# Substitutions in a nanobody modelled against an Aquimarina DUF4348 protein

The target was a DUF4348 domain-containing protein from an unclassified Aquimarina: MKNVFLIIGGLFFLNSCQFNEKEKEKNTYEIISLLIDKAGRPIKPPPPPEGQEPFFTTNQIDSIMKQSQDVALFPVLEQEKKRFVKDDSYGEEFNNLLKKLATLNDEVLIDISKIEVPKAFKLDIVDTLLLKSDKRHINKNYDILIYFSNISFSDNYTKAVLSIGTTRGYLNGSSAIVFLEKKDGVWKIVYSKEYEIS

The starting nanobody, numbered sequentially rather than by an antibody scheme: EVQLLESGGGLVQPGGSLRLSCAASGRTLSDFDVAWFRQAPGKERELVSEITDSGKIDYADSVKGRFTISRDNSKNTLYLQMNSLKPEDTAVYYCNALTLESPYLRYYWGQGTLVTVSS

The two are predicted to dock like this:
């Protein structure tokens, strides 16, 4: 079993790539766990049109929001194909991470045993061959399909950029570019910007 | 893009028949899993019948034996023949086309056509 070592000086460790890979993996699963938790929650029913009675009572809405969620994950983190234009409002470091994101072309296999989400979520890795042969398999068996791009990390693993895509119900999928910071050991979303897939 | 336009809805008495059509433009329906959905007032939209791009056909239990889905690729049109209609078949019927643009599922919807089954 590999021991976790401090990356900063004073260590006689000869293989800094193994430490970097372990740190990258830890932060990867922290981020995707956070994003699955946020994206996988039930959607609150919309309010009725003006002048109409609600379709659902408050008790019915509360029940909907407590339902278990069947969440399908696309099996890999993969290259983000969309090219994002820098934006001064993101700041220099996030713009650099956005540029770096475009260079990440590895396919990283997701291990669902490393994902931590609420007990109400039931996670499954989608079978991509089944998805091709029966595209409505997702609608028949899951509440949401989620995919992730590779993650662009700052060197110290305090900032990250990735895209997340979701398909829910019978609606077209949506995607967002997500910017995160790690503060006091906890990842938090700083920016999220939706974009249309084309 | 594909654009879908339904027609053939209307008012019919119980036991009657209607034939819905969905004309597609922009892309060929043969590249899609194509389907009819319906949504009754106060209910969620539900799958009525589907033809996959490989030609596999499926029906909801509630319509099996009464409804027939078909596709005419030369006219780029999807059909739903509805026989022995019941009041519970009253709904807006939607044409749907689904493709996989990995990793995304892309859904294309028509605006719907109203079917009312009433005595």
């Amino acid at each position: 079993m590999k021991n976790v070592f401090l990356i900063i000086g004073g260590l006689f460790f000869l293989n800094s790539c193994q430490f970097n890979e372990k740190e990258k993996e830890k932060n990867t699963y922290e981020i995707i766990s956070l994003l699955i938790d946020k994206a996988g929650r039930p959607i609150k029913p919309p309010p009725p049109p003006e002048g109409q009675e609600p379709f659902f009572t408050t008790n019915q809405i509360d029940s909907i929001m407590k339902q278990s969620q069947d969440v399908a994950l696309f099996p890999v983190l993969e290259q983000e194909k969309k090219r994002f234009v820098k934006d001064d409002s993101y700041g220099e470091e996030f713009n650099n991470l956005l540029k770096k994101l475009a260079t990440l072309n590895d396919e990283v296999l997701i291990d669902i045993s490393k994902i931590e989400v609420p007990k109400a979520f039931k996670l499954d890795i989608v079978d991509t061959l089944l998805l091709k042969s029966d595209k409505r398999h997702i609608n028949k068996n899951y509440d949401i399909l989620i995919y992730f791009s590779n993650i662009s990390f700052s060197d110290n693993y305090t900032k990250a950029v990735l895209s997340i895509g979701t398909t829910r119900g019978y609606l077209n999928g949506s995607s967002a570019i997500v910017f995160l910071e790690k503060k006091d050991g906890v990842w938090k979303i700083v920016y999220s910007k939706e974009y249309e897939i084309s | 893009e594909v654009q879908l336009l339904e027609s053939g809805g209307g008012l019919v008495q119980p036991g009657g028949s209607l034939r819905l059509s969905c004309a597609a433009s922009g892309r060929t329906l043969s590249d899609f899993d194509v389907a009819w959905f319906r949504q009754a007032p106060g209910k969620e939209r539900e799958l009525v019948s589907e033809i996959t791009d490989s030609g596999k056909i499926d029906y909801a239990d509630s319509v099996k034996g009464r409804f027939t889905i078909s596709r005419d690729n030369s006219k780029n049109t999807l059909y739903l023949q509805m026989n022995s209609l019941k009041p519970e078949d009253t709904a807006v019927y939607y044409c749907n086309a689904l493709t996989l643009e990995s990793p995304y599922l892309r859904y294309y919807w028509g605006q719907g056509t109203l079917v009312t089954v009433s005595s």

All structures and binding changes here were computed, not measured in the lab.

1. E50Q likely weakened engagement with the target. In CDR2, E50 had packed against target R136 and formed salt bridges with R136 and K140, despite lying near the target's acidic D134. Glutamine keeps the shape without the charge, so losing that attraction probably mattered. The variant had no reliable pose, and E50 stayed.

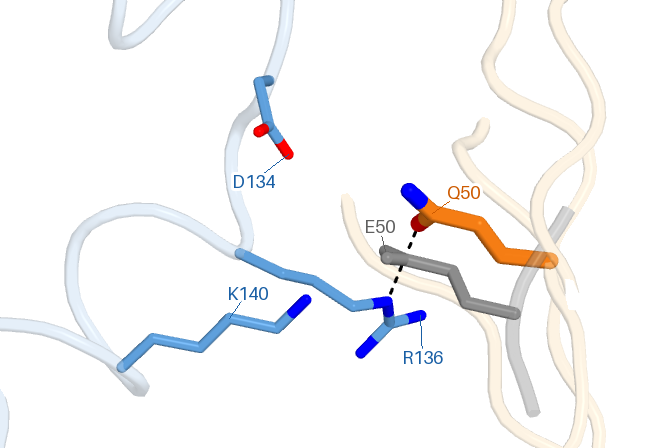
E50Q beside target D134, R136 and K140, with the old side chain in gray, the new one in orange and target residues in blue. Only one of the repeated predictions is pictured each time, with dashes for its possible hydrogen bonds; the description keeps to bonds found in a majority of the models.

2. Relative to the running best, L98Y/P103H made a poorer predicted binder. In CDR3, L98 had rested against target K135 and R136, and P103 against target F74 and Y147. Larger rings may have crowded either site, but without a trustworthy pose I could not separate the effects. Both were dropped.

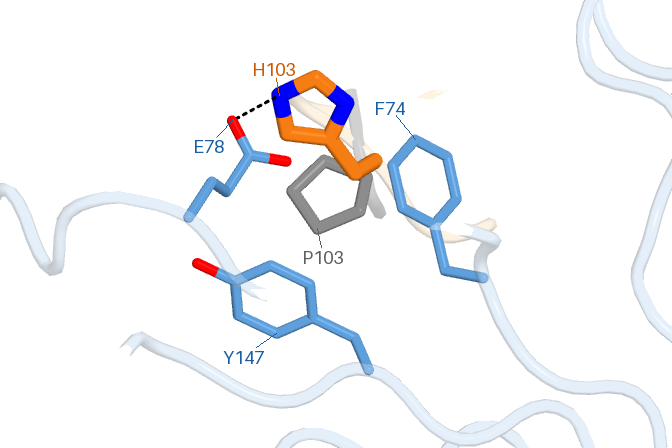
P103H with target F74, E78 and Y147.

3. The computed verdict on L105T/Y107H was detrimental. In CDR3, L105 had packed against target I138 and T167, while Y107 hydrogen-bonded to target N139 and lay against T167, Y170 and L171. Both replacements offer less hydrophobic surface, a possible cause, though the variant could not be placed with confidence. Neither was kept.

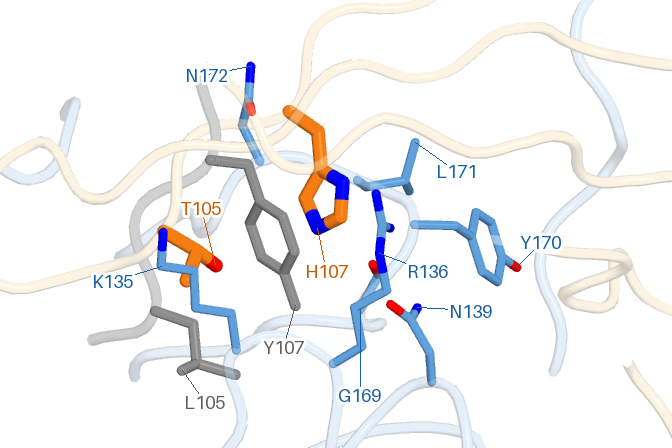
Y107H and L105T near target K135, R136, N139, Y170 and L171.

4. Predicted binding of D33H was far weaker than that of the running best. D33, in CDR1, had packed against target K135, formed a salt bridge with it and hydrogen-bonded to its backbone. No dependable pose emerged, but a bulky, mostly neutral imidazole seems a poor substitute for that compact carboxylate. D33 stayed.

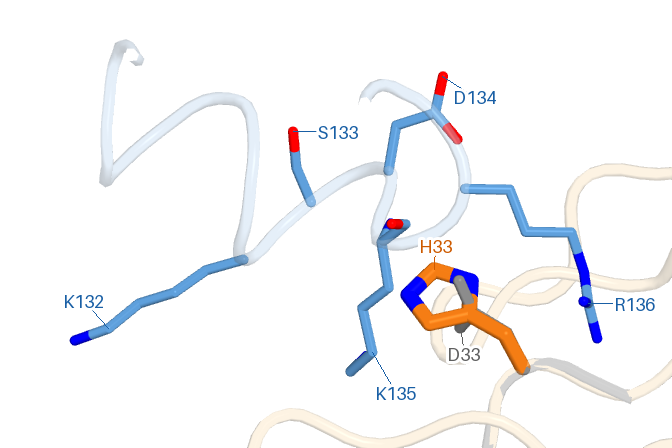
D33H, laid onto the earlier pose, with target D134, K135 and R136.

5. With T52L/N96S, engagement likely faded. T52, in CDR2, had only grazed target S133, whereas N96, in CDR3, hydrogen-bonded to target R136. Serine might fall short of that arginine, or leucine might fit badly; the uncertain model could not distinguish these possibilities. The starting design remained the running best.

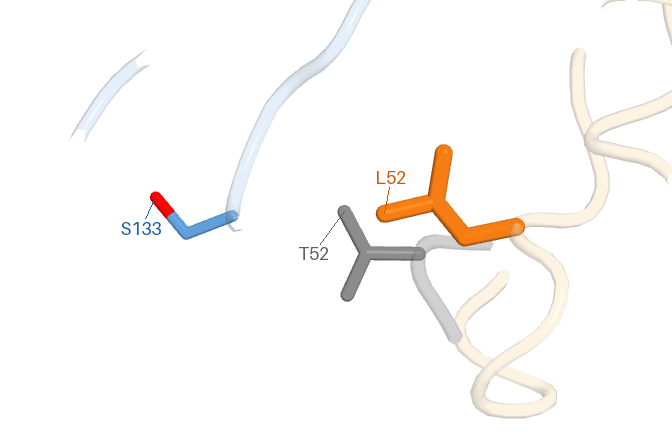
T52L beside target S133.

6. L100A made the nanobody a far poorer binder in the prediction, and was discarded. This CDR3 leucine had packed against target L131, K132 and K135. Lysines have hydrocarbon stems that can make good partners for leucine, and a lone methyl presumably left that surface uncovered. No credible pose was available to confirm this.

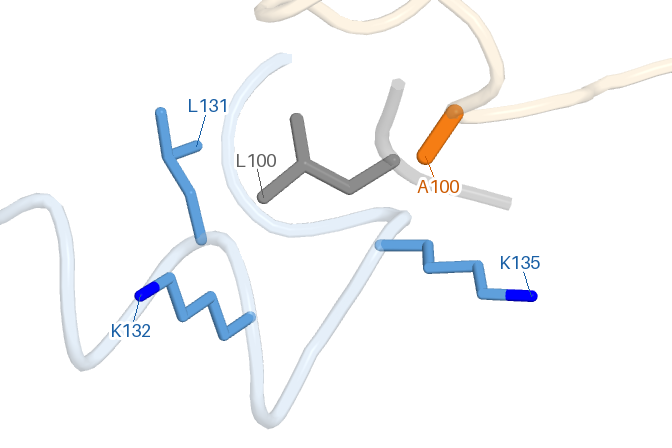
L100A with target L131, K132 and K135.

7. Y104H/Y107Q, both in CDR3, was computed to be beneficial and became the running best. H104 preserved the tyrosine's hydrogen bond to target Y147 and its packing on Y147 and I197. Q107 gave up several of Y107's contacts, including the bond to target N139, but still touched Y170 and now hydrogen-bonded to the L171 backbone. Evidently neither site required tyrosine, although the contacts did not explain the gain or reveal which substitution supplied it.

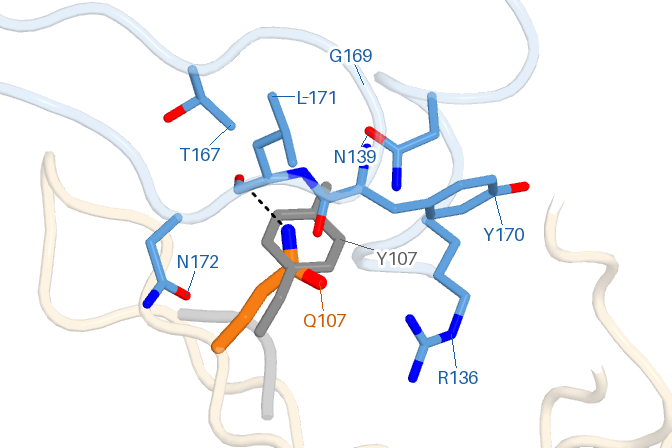
Y107Q among target N139, T167, Y170, L171 and N172.

8. L98A was predicted to bind more strongly than the running best, and replaced it. The CDR3 alanine still touched target K135 but no longer R136. Farther away, framework residues Q39 and G42 met target F55, and framework V92 met target P49. Binder L105 lost contact with target L131, while binder Q107 and W109 lost interactions with target Y170. I would infer that the smaller side chain let the nanobody settle differently, which also fits the earlier loss in the variant carrying tyrosine here.

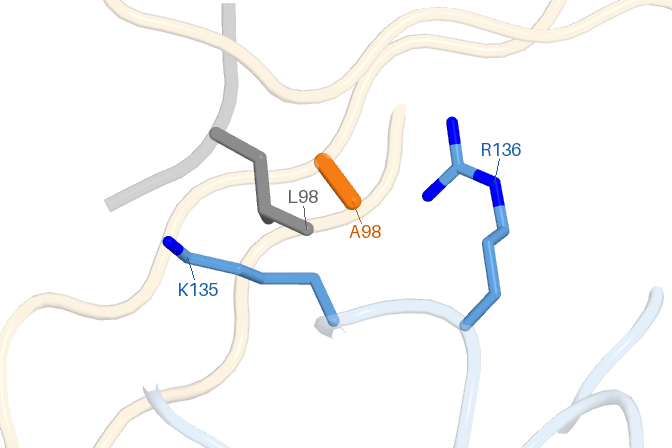
L98A beside target K135 and R136.

9. Engagement likely fell sharply with E50S/H104F, which was set aside. In the running best, E50 packed on target R136 and paired with K140, and H104 hydrogen-bonded to target Y147 while packing on Y147 and I197. Serine removed a charge, and phenylalanine removed the side chain's capacity to hydrogen-bond. Either loss could have mattered, and there was no reliable pose to inspect.

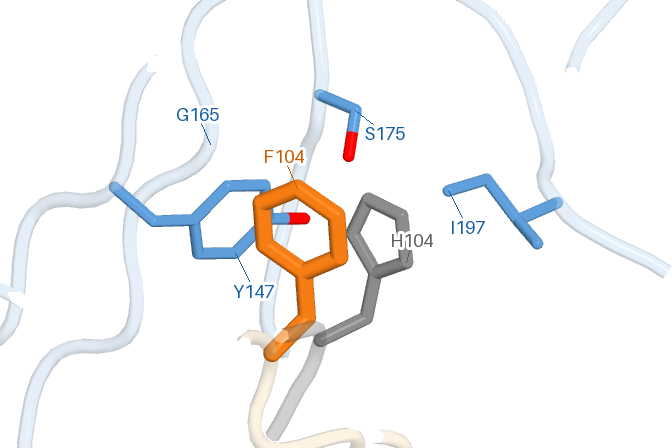
H104F, laid onto the earlier pose, with target Y147, S175 and I197.

10. D33N/L105K gave a much poorer predicted binder than the running best, with no convincing pose. Asparagine removed the charge that paired D33 with target K135. Lysine put a positive charge where L105 had nestled among target K135, I138, L145 and T167, a largely nonpolar setting with a lysine of its own. Both looked unfavorable, but neither could be blamed alone, and neither was kept.

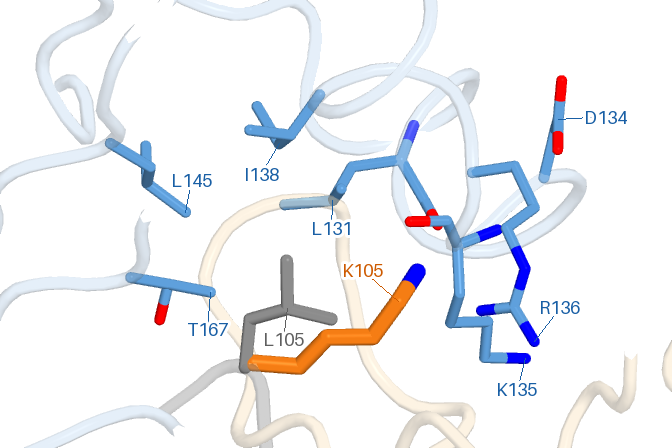
L105K, laid onto the earlier pose, among target K135, I138, L145 and T167.

11. D33E was judged strongly detrimental in the computation, although it preserved the charge. D33 had gripped target K135 through both side chain and backbone, while its own backbone hydrogen-bonded to target R136. The variant's placement was uncertain, but one extra methylene probably carried the carboxylate beyond the position that suited this tight arrangement. Aspartate was retained.

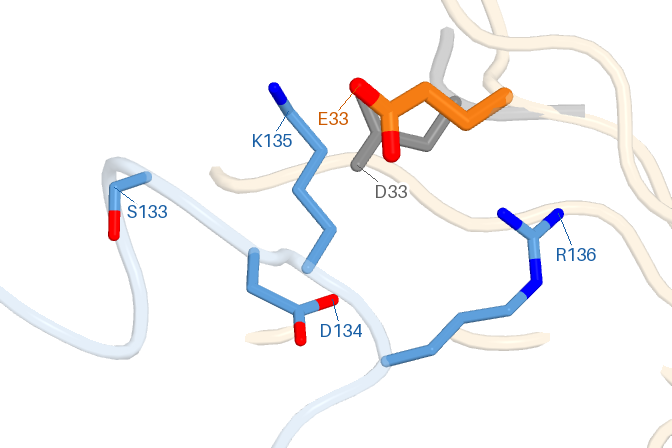
D33E with target S133, D134, K135 and R136.

12. Modelled binding of D33Q/A97D was far weaker than that of the running best, and the pair was dropped. Glutamine changed both the length and the charge of the partner for target K135. A97, in CDR3, had only brushed target R136, so an acid there was not assured a salt bridge. Lacking a dependable pose, I could say only that the result matched the other losses at position 33.

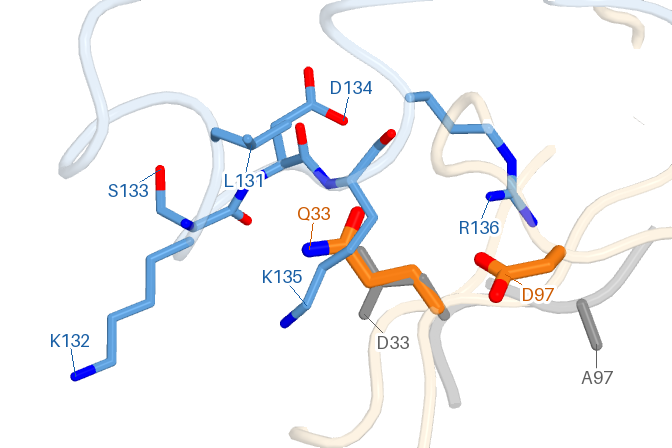
D33Q and A97D, laid onto the earlier pose, near target D134, K135 and R136.

13. N96S, this time alone, likely reduced engagement severely and was not kept. Although no firm pose resulted, the simplest reading was that serine was too short to reproduce the asparagine's hydrogen bond to target R136. This substitution might therefore account for the loss with T52L/N96S, though that was on an earlier background and T52L was never tried alone.

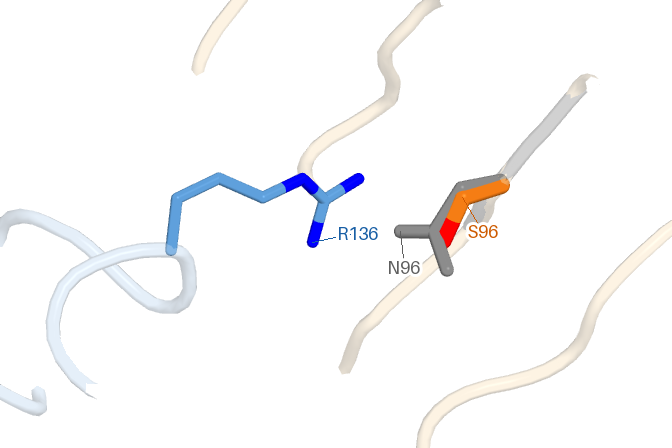
N96S, laid onto the earlier pose, beside target R136.

14. E50D/P103N made a better predicted binder and became the running best. Both residues actually made less contact: D50 lost the salt bridge to target K140 and just grazed R136, while N103 only skimmed target F74, K132 and Y147. Nearby, binder H104 switched its hydrogen bond from target Y147 to E78, and binder H104 and R106 stopped packing on target I197. Binder L105 regained target L131 and added a backbone hydrogen bond to Y147. Removing proline may have let CDR3 rearrange, while aspartate preserved a negative charge near the basic patch, but neither contribution was isolated.

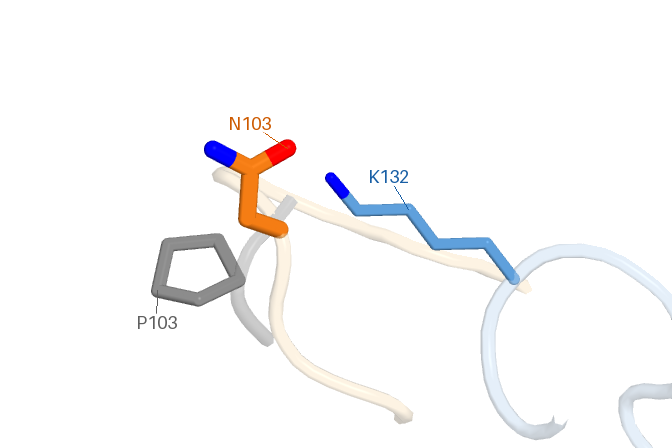
P103N beside target K132, with the old binder laid onto the new pose.

15. The predicted effect of A35R/T99A was highly detrimental, and both were dropped. A35, in CDR1, had lightly touched target R136, and T99, in CDR3, had lightly touched target K135. A large cation beside R136 could cause both crowding and repulsion. That remained conjecture, since the pose was unreliable and T99A may also have contributed.

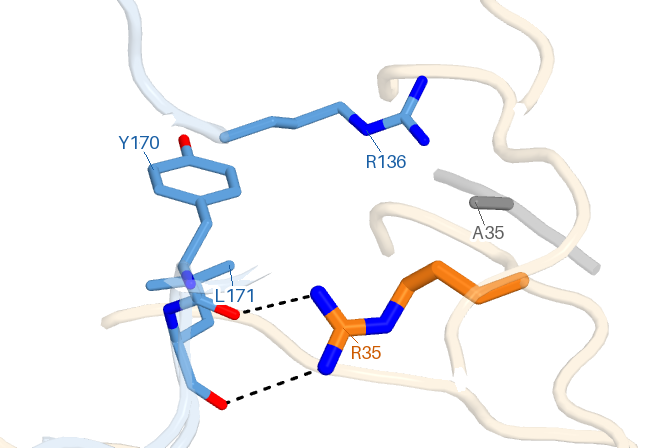
A35R near target R136, Y170 and L171.

16. Binding of T99Q/L105M was predicted to be far weaker than that of the running best, so neither was carried forward. T99 had made little contact, but L105 packed against target L131, K135, I138 and T167, with backbone hydrogen bonds to Y147 and T167. Methionine, though hydrophobic, might fill that site less well than branched leucine. Alternatively, T99 might support the loop's shape; no trustworthy pose settled the matter.

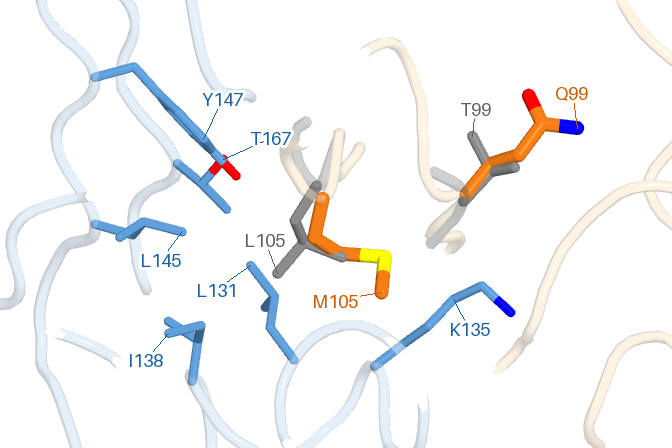
L105M and T99Q, laid onto the earlier pose, near target L131, K135, I138, Y147 and T167.

The best design overall was variant 14, carrying E50D/L98A/P103N/Y104H/Y107Q. It was predicted to bind far better than the start, with a moderately confident interface.

Its sequence: EVQLLESGGGLVQPGGSLRLSCAASGRTLSDFDVAWFRQAPGKERELVSDITDSGKIDYADSVKGRFTISRDNSKNTLYLQMNSLKPEDTAVYYCNAATLESNHLRQYWGQGTLVTVSS

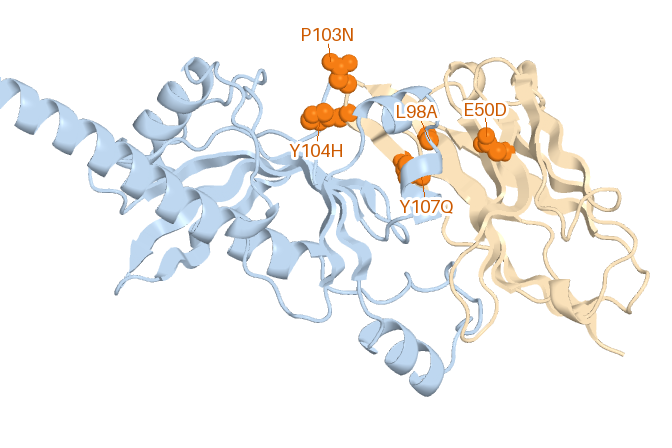
The final complex, with the target in pale blue, the binder in pale orange and side chains that differ from the start as orange spheres.

The predictions favored a binder fitted closely around target K135 and R136. The clearest preferences were aspartate at binder position 33 to pair with K135, asparagine at 96 to hydrogen-bond to R136, leucine at 100 to pack by K132, and a small alanine at 98. Binder D53 supplied another salt bridge to K135 but was never varied. An acid at 50 was also favored, even without a direct salt bridge in the final model.

Further along CDR3, the favored design had leucine at 105 against target L131, I138 and T167, and polar residues at 103, 104 and 107, with H104 bonding to target E78 and Q107 to target N139. These choices were only tested in pairs. Framework residues completed the modelled interface, with Q39, R45 and W109 around target Y170, and V92 and L114 against target F55.

The predictions argued against lengthening or neutralizing binder D33, neutralizing position 50, and shortening N96 or L100. More tentatively, they disfavored replacing L105 or T99, or adding bulk or positive charge beside target R136.